Substitutions in a minibinder designed against a Geomicrobium DUF1798 protein

The target was a DUF1798 family protein from Geomicrobium. Its site comprised helices and adjoining loops, with aromatic and aliphatic side chains bordered by charged ones.

Target sequence: MVQQLRERSLQLLSDVERAKQYHRQKQEGQSFSFEGTILPFVNEVQERVEVWRGEALAFAEENAMNTLNAVQIEHTYENMYVIPTESFQAHVREKRYEERIQAIYYVMELLFDEMNEKSNAD

Starting 64-residue minibinder: SRRRRFFRELRAVFQKLLRLYFEIAKRAEERGGDDDDDDDELDALREAILDFYFDVRREYERRQ

All structures and outcomes were computed, and none was confirmed by experiment. The binder's first helix lay against target Phe34, Ile38 and Phe88, and its second against target Tyr77, Tyr81 and Val82. Each mutant was made from and compared with the template, the best design so far. Substitutions were discarded unless described as kept.

For the Phe14→Thr and Leu50→Ile mutant, binding was expected to be weaker than the template's. Binder Phe14 had rested against target Gln46 and Tyr81, whereas threonine only grazed the tyrosine. Isoleucine preserved leucine's contacts and added target Thr85, so the lost ring seemed the likelier cause, although neither substitution was tested alone.

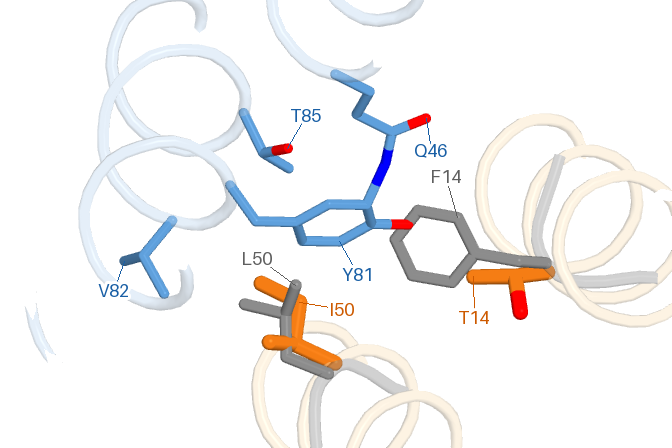
Leu50→Ile and Phe14→Thr near target Gln46, Tyr81, Val82 and Thr85, with old side chains gray, new ones orange and target residues blue. Here and below, any dashes link polar atoms that lie close in one sampled model; the text goes by what most predictions agree on, which may be fewer bonds.

With Phe22→Val introduced, the template remained the better predicted binder. The phenylalanine had nestled among target Phe34, Ile38 and Phe88. Valine made no lasting contact and the binder sat differently, suggesting that the ring anchored the first helix in this hydrophobic patch.

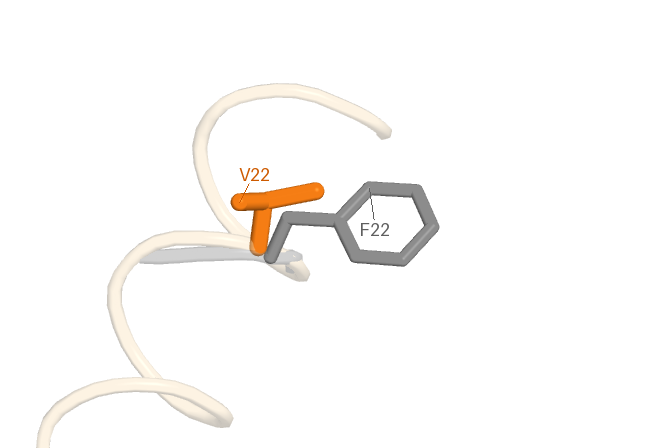
Phe22→Val, with the old binder superimposed on the new pose.

Tyr21→Asp gave a worse predicted binder. Tyrosine had lain against target Gln89, to which aspartate formed a hydrogen bond instead. That bond apparently did not repay the loss of a broad aromatic surface.

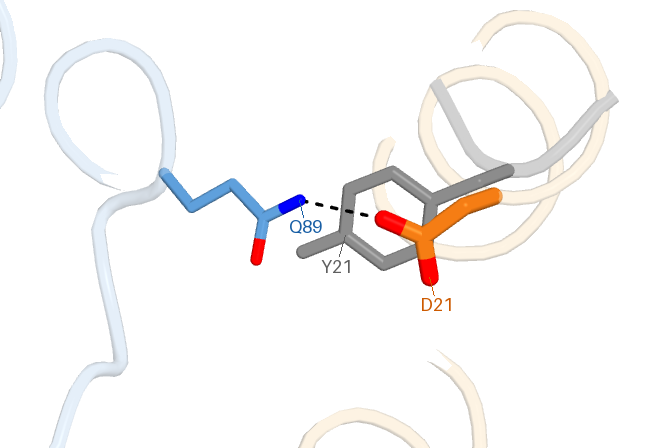
Tyr21→Asp beside target Gln89.

After Ala25→Lys, modelled affinity was diminished. Alanine had just brushed target Gln89, while lysine found no stable partner and the binding orientation changed. A long, charged side chain may have been hard to accommodate there.

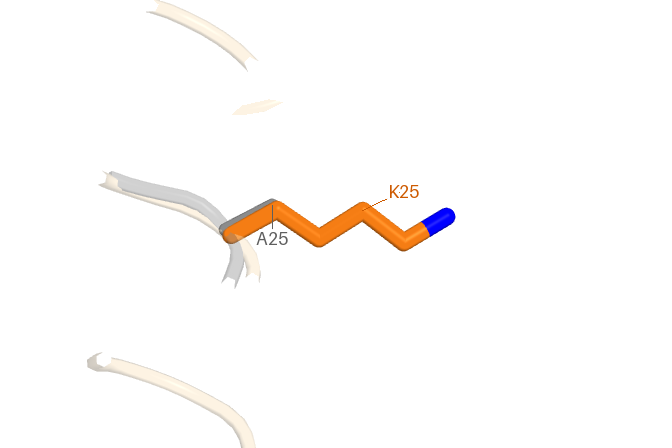
Ala25→Lys, with the old binder overlaid on the new pose.

Arg58→Asn left the predicted hold on the target about the same. A salt bridge to target Glu78 dwindled to a glancing contact, implying that this ion pair contributed little overall.

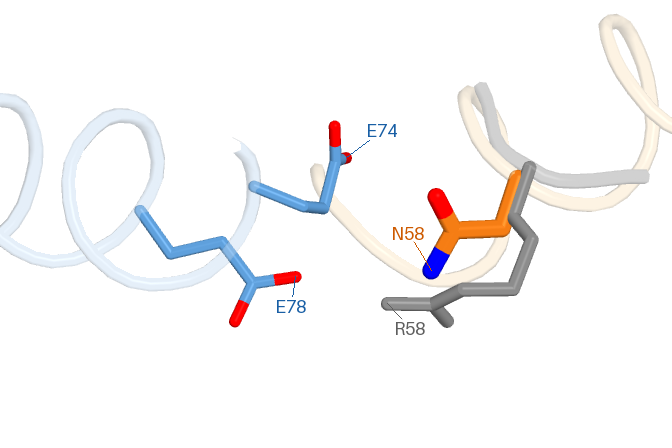
Arg58→Asn near target Glu74 and Glu78.

Against the template, Leu50→Phe with Tyr53→Thr was predicted to make a better binder, and both were kept. Phenylalanine maintained contact with target Tyr81 and Val82 and also reached Thr85, while threonine gave up the tyrosine's packing and hydrogen bond with target Tyr81. Elsewhere, binder Arg11 gained a salt bridge to target Glu47, and binder Leu18 met target Val42. Redistributing bulk may have seated the helices better, but neither substitution could be credited alone.

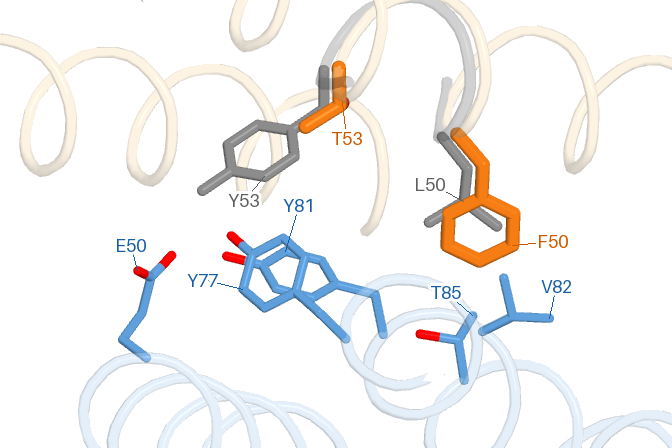
Leu50→Phe and Tyr53→Thr with target Glu50, Tyr77, Tyr81, Val82 and Thr85.

For Arg19→Ala with Phe22→Ile, binding was expected to be far weaker than the new template's. Alanine still touched target Phe34 but could not replace the salt bridge to target Glu35. Isoleucine also reached only target Phe34, abandoning Ile38, Thr85 and Phe88. Both losses plausibly mattered.

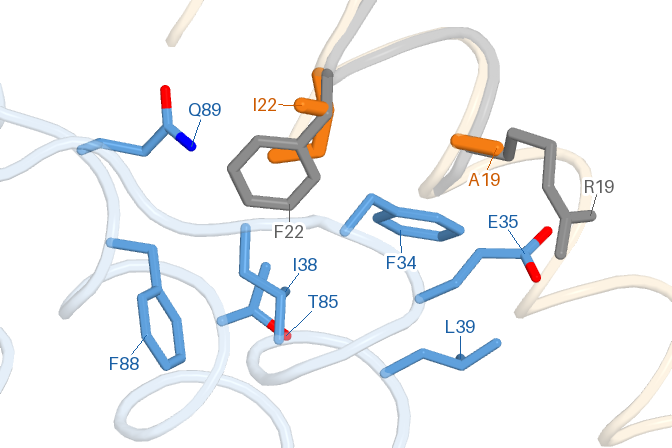
Phe22→Ile and Arg19→Ala with target residues including Phe34, Glu35, Ile38 and Phe88.

With Leu18→Trp and Phe22→Val introduced, the template was by far the better predicted binder. Binder Leu18 had contacted target Phe34, Val42 and Thr85, adjoining the patch covered by binder Phe22. The mutant could not be placed reliably, so its contacts were unknown. Valine had already been unfavorable alone, and tryptophan may have added crowding.

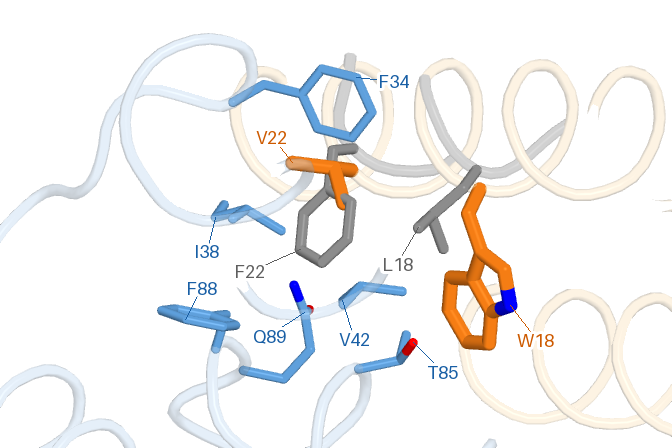
Leu18→Trp and Phe22→Val overlaid on the earlier pose, near target Phe34, Ile38, Val42, Thr85 and Phe88.

Leu18→Tyr with Phe54→Ala gave a much worse predicted binder. Tyrosine retained only target Thr85 among leucine's partners, and alanine lost the ring's contacts with target Glu78, Tyr81 and Val82. Poorer packing on both helices probably explained the decline.

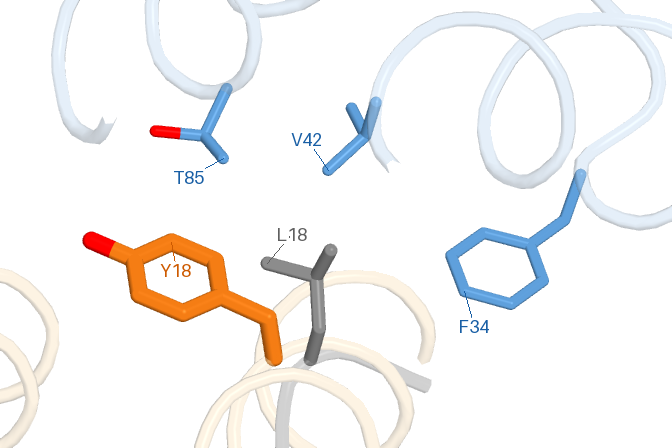
Leu18→Tyr with target Phe34, Val42 and Thr85.

After Arg19→Met and Ala25→Leu, computed affinity fell below the template's. Methionine stayed against target Phe34 but lacked the charge to pair with target Glu35. Leucine made fuller contact with target Gln89, which also gained hydrogen bonds from binder Asp43 and Arg46. The lost salt bridge or the added bulk may have outweighed these gains.

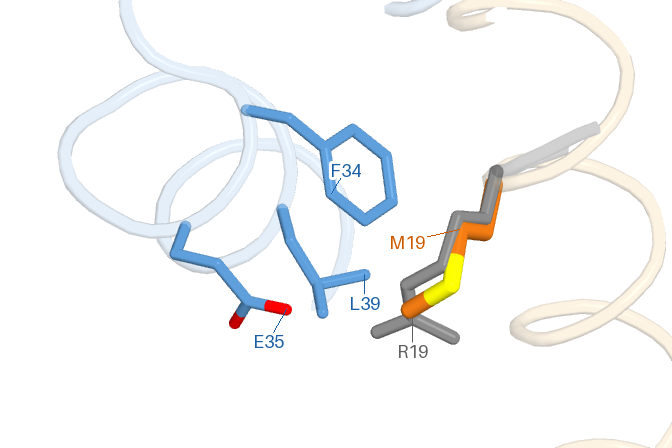
Arg19→Met near target Phe34, Glu35 and Leu39.

Arg11→Asn with Phe54→Leu greatly loosened the predicted hold on the target. The short, neutral asparagine lost a salt bridge to target Glu47 and a hydrogen bond to the backbone of target Asn43. Leucine touched target Glu78 and Tyr81 but no longer Val82. Reduced reach at either position could have been responsible.

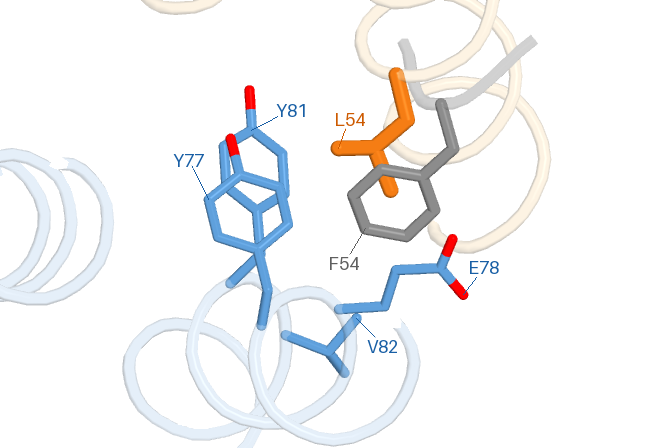
Phe54→Leu with target Tyr77, Glu78, Tyr81 and Val82.

Against the template, Arg46→Gln with Phe54→Lys was predicted to make a poorer binder. Glutamine exchanged a salt bridge to target Glu86 for contact with target Thr85 and a hydrogen bond to target Gln89. Lysine paired with target Glu78 but left target Tyr81 and Val82. The new polar contacts apparently fell short of those they replaced.

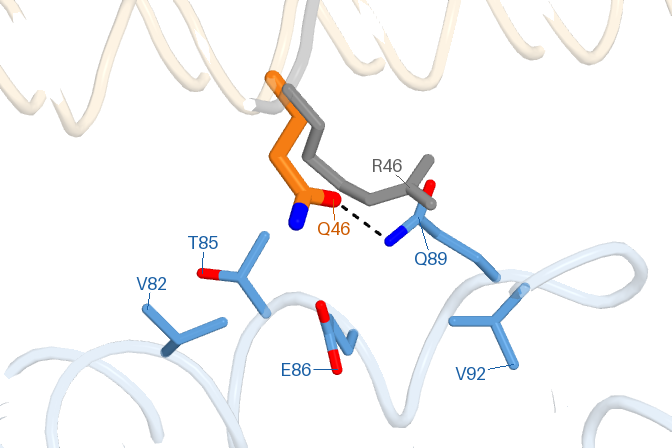
Arg46→Gln among target Val82, Thr85, Glu86, Gln89 and Val92.

For the Ala25→Asp mutant, binding was expected to be far weaker. Where alanine had skimmed target Gln89, aspartate touched target Ala90 and hydrogen-bonded to its backbone, and new salt bridges appeared elsewhere. Binder Arg57 lost its packing against target Tyr77, but the contacts did not readily explain so large a drop. Partly burying a carboxylate may have been costly.

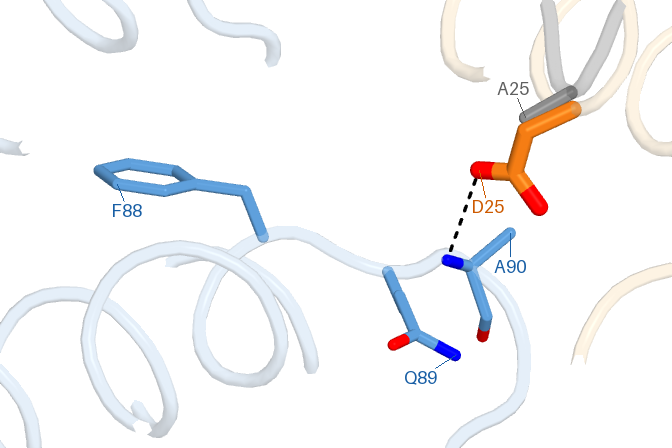
Ala25→Asp beside target Phe88, Gln89 and Ala90.

With Phe14→Ser and Glu47→Asp introduced, the template remained the stronger predicted binder. Serine lost contact with target Gln46, and neighboring binder Gln15 and Leu18 lost packing too, again suggesting that the ring supported the first helix. Aspartate paired with target Arg96 rather than Arg93, but lay near the like charge of target Glu86.

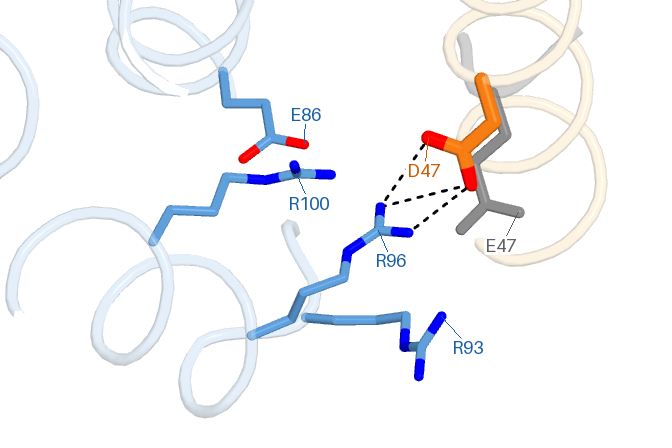
Glu47→Asp with target Glu86, Arg93, Arg96 and Arg100.

Asp43→Asn with Phe50→Leu gave essentially no change in predicted binding. Asparagine leaned on target Arg93 as aspartate had, and leucine held target Tyr81 and Val82 while releasing Thr85. Unless asparagine masked a loss, the earlier improvement did not depend strongly on binder Phe50.

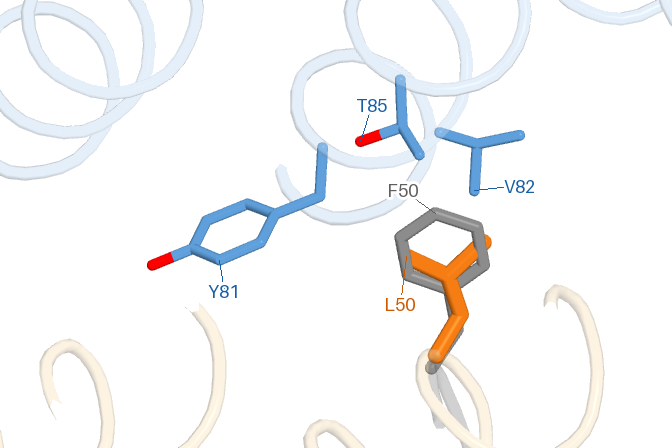
Phe50→Leu with target Tyr81, Val82 and Thr85.

After Phe22→Tyr and Glu29→Gln, modelled affinity was sharply diminished. Tyrosine remained in the hydrophobic patch and hydrogen-bonded to target Gln89 and the backbone of target Thr85, while glutamine lost the salt bridge to target Lys26. The penalty may have come from burying a hydroxyl, removing the ion pair, or both.

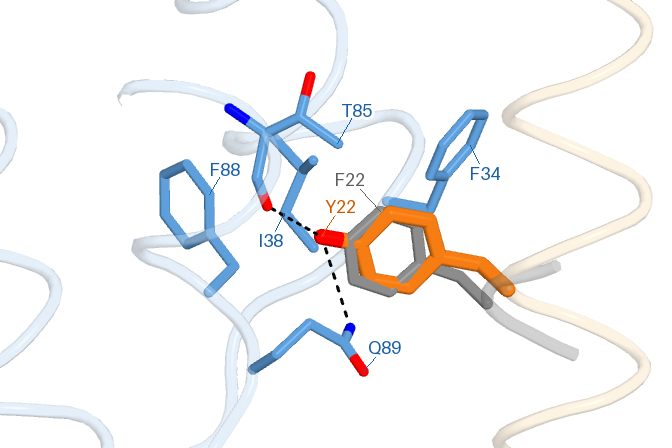
Phe22→Tyr among target Phe34, Ile38, Thr85, Phe88 and Gln89.

Gln15→Asn tightened the predicted hold on the target and was kept. Asparagine, one methylene shorter, preserved both the contact with target Leu39 and the hydrogen bond to target Asn43. Binder Phe14 now reached target Val42, and binder Arg3 no longer lay near target Arg53, although binder Arg46 approached target Arg96. The shorter amide may have let the first helix settle closer.

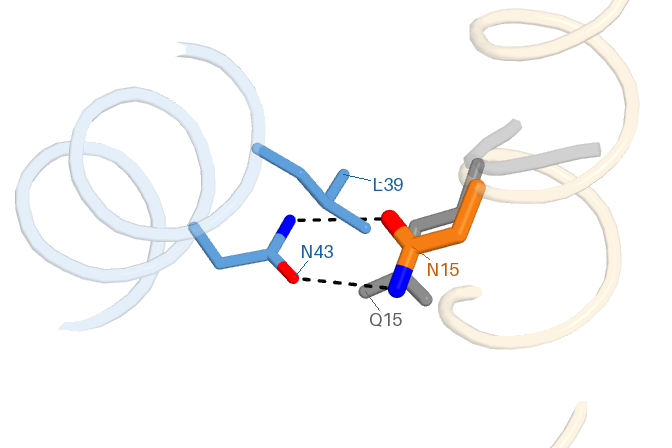
Gln15→Asn with target Leu39 and Asn43.

The best design thus carried Gln15→Asn, Leu50→Phe and Tyr53→Thr. It was predicted to bind far better than the starting design, through a confidently modelled interface.

Final sequence: SRRRRFFRELRAVFNKLLRLYFEIAKRAEERGGDDDDDDDELDALREAIFDFTFDVRREYERRQ

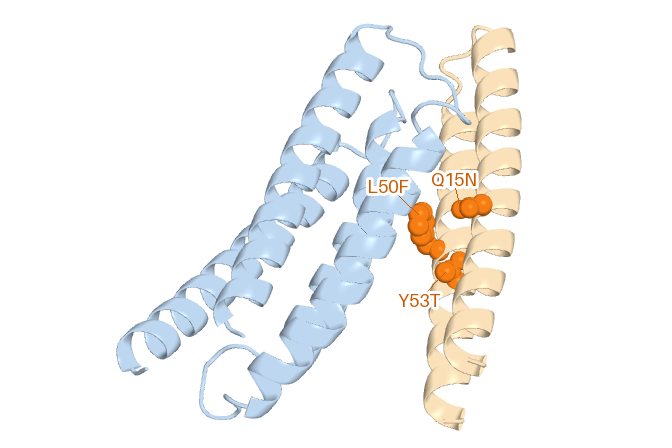
The final complex, with the target pale blue, the binder pale orange and side chains differing from the start as orange spheres.

Overall, the predictions favored hydrophobic packing from both binder helices. On the first, this meant Phe22 against target Phe34, Ile38 and Phe88, with binder Phe14 and Leu18 around target Val42. They also favored binder Tyr21 beside target Gln89, the short amide of binder Asn15 at target Asn43, and a small alanine at binder position 25. On the second helix, they favored Phe54 and either phenylalanine or leucine at position 50 over target Tyr81 and Val82, with no need for tyrosine at binder position 53.

Binder Arg11, Arg19, Glu29 and Arg46 complemented target Glu47, Glu35, Lys26 and Glu86, respectively, whereas binder Arg58 was replaceable. Support for those four charges, as for binder Phe14, Leu18 and Phe54, came only from paired substitutions. The predictions disfavored shrinking the aromatic residues at binder positions 14, 21, 22 and 54, enlarging those at positions 18 and 25, and trading broad packing for an isolated hydrogen bond or salt bridge.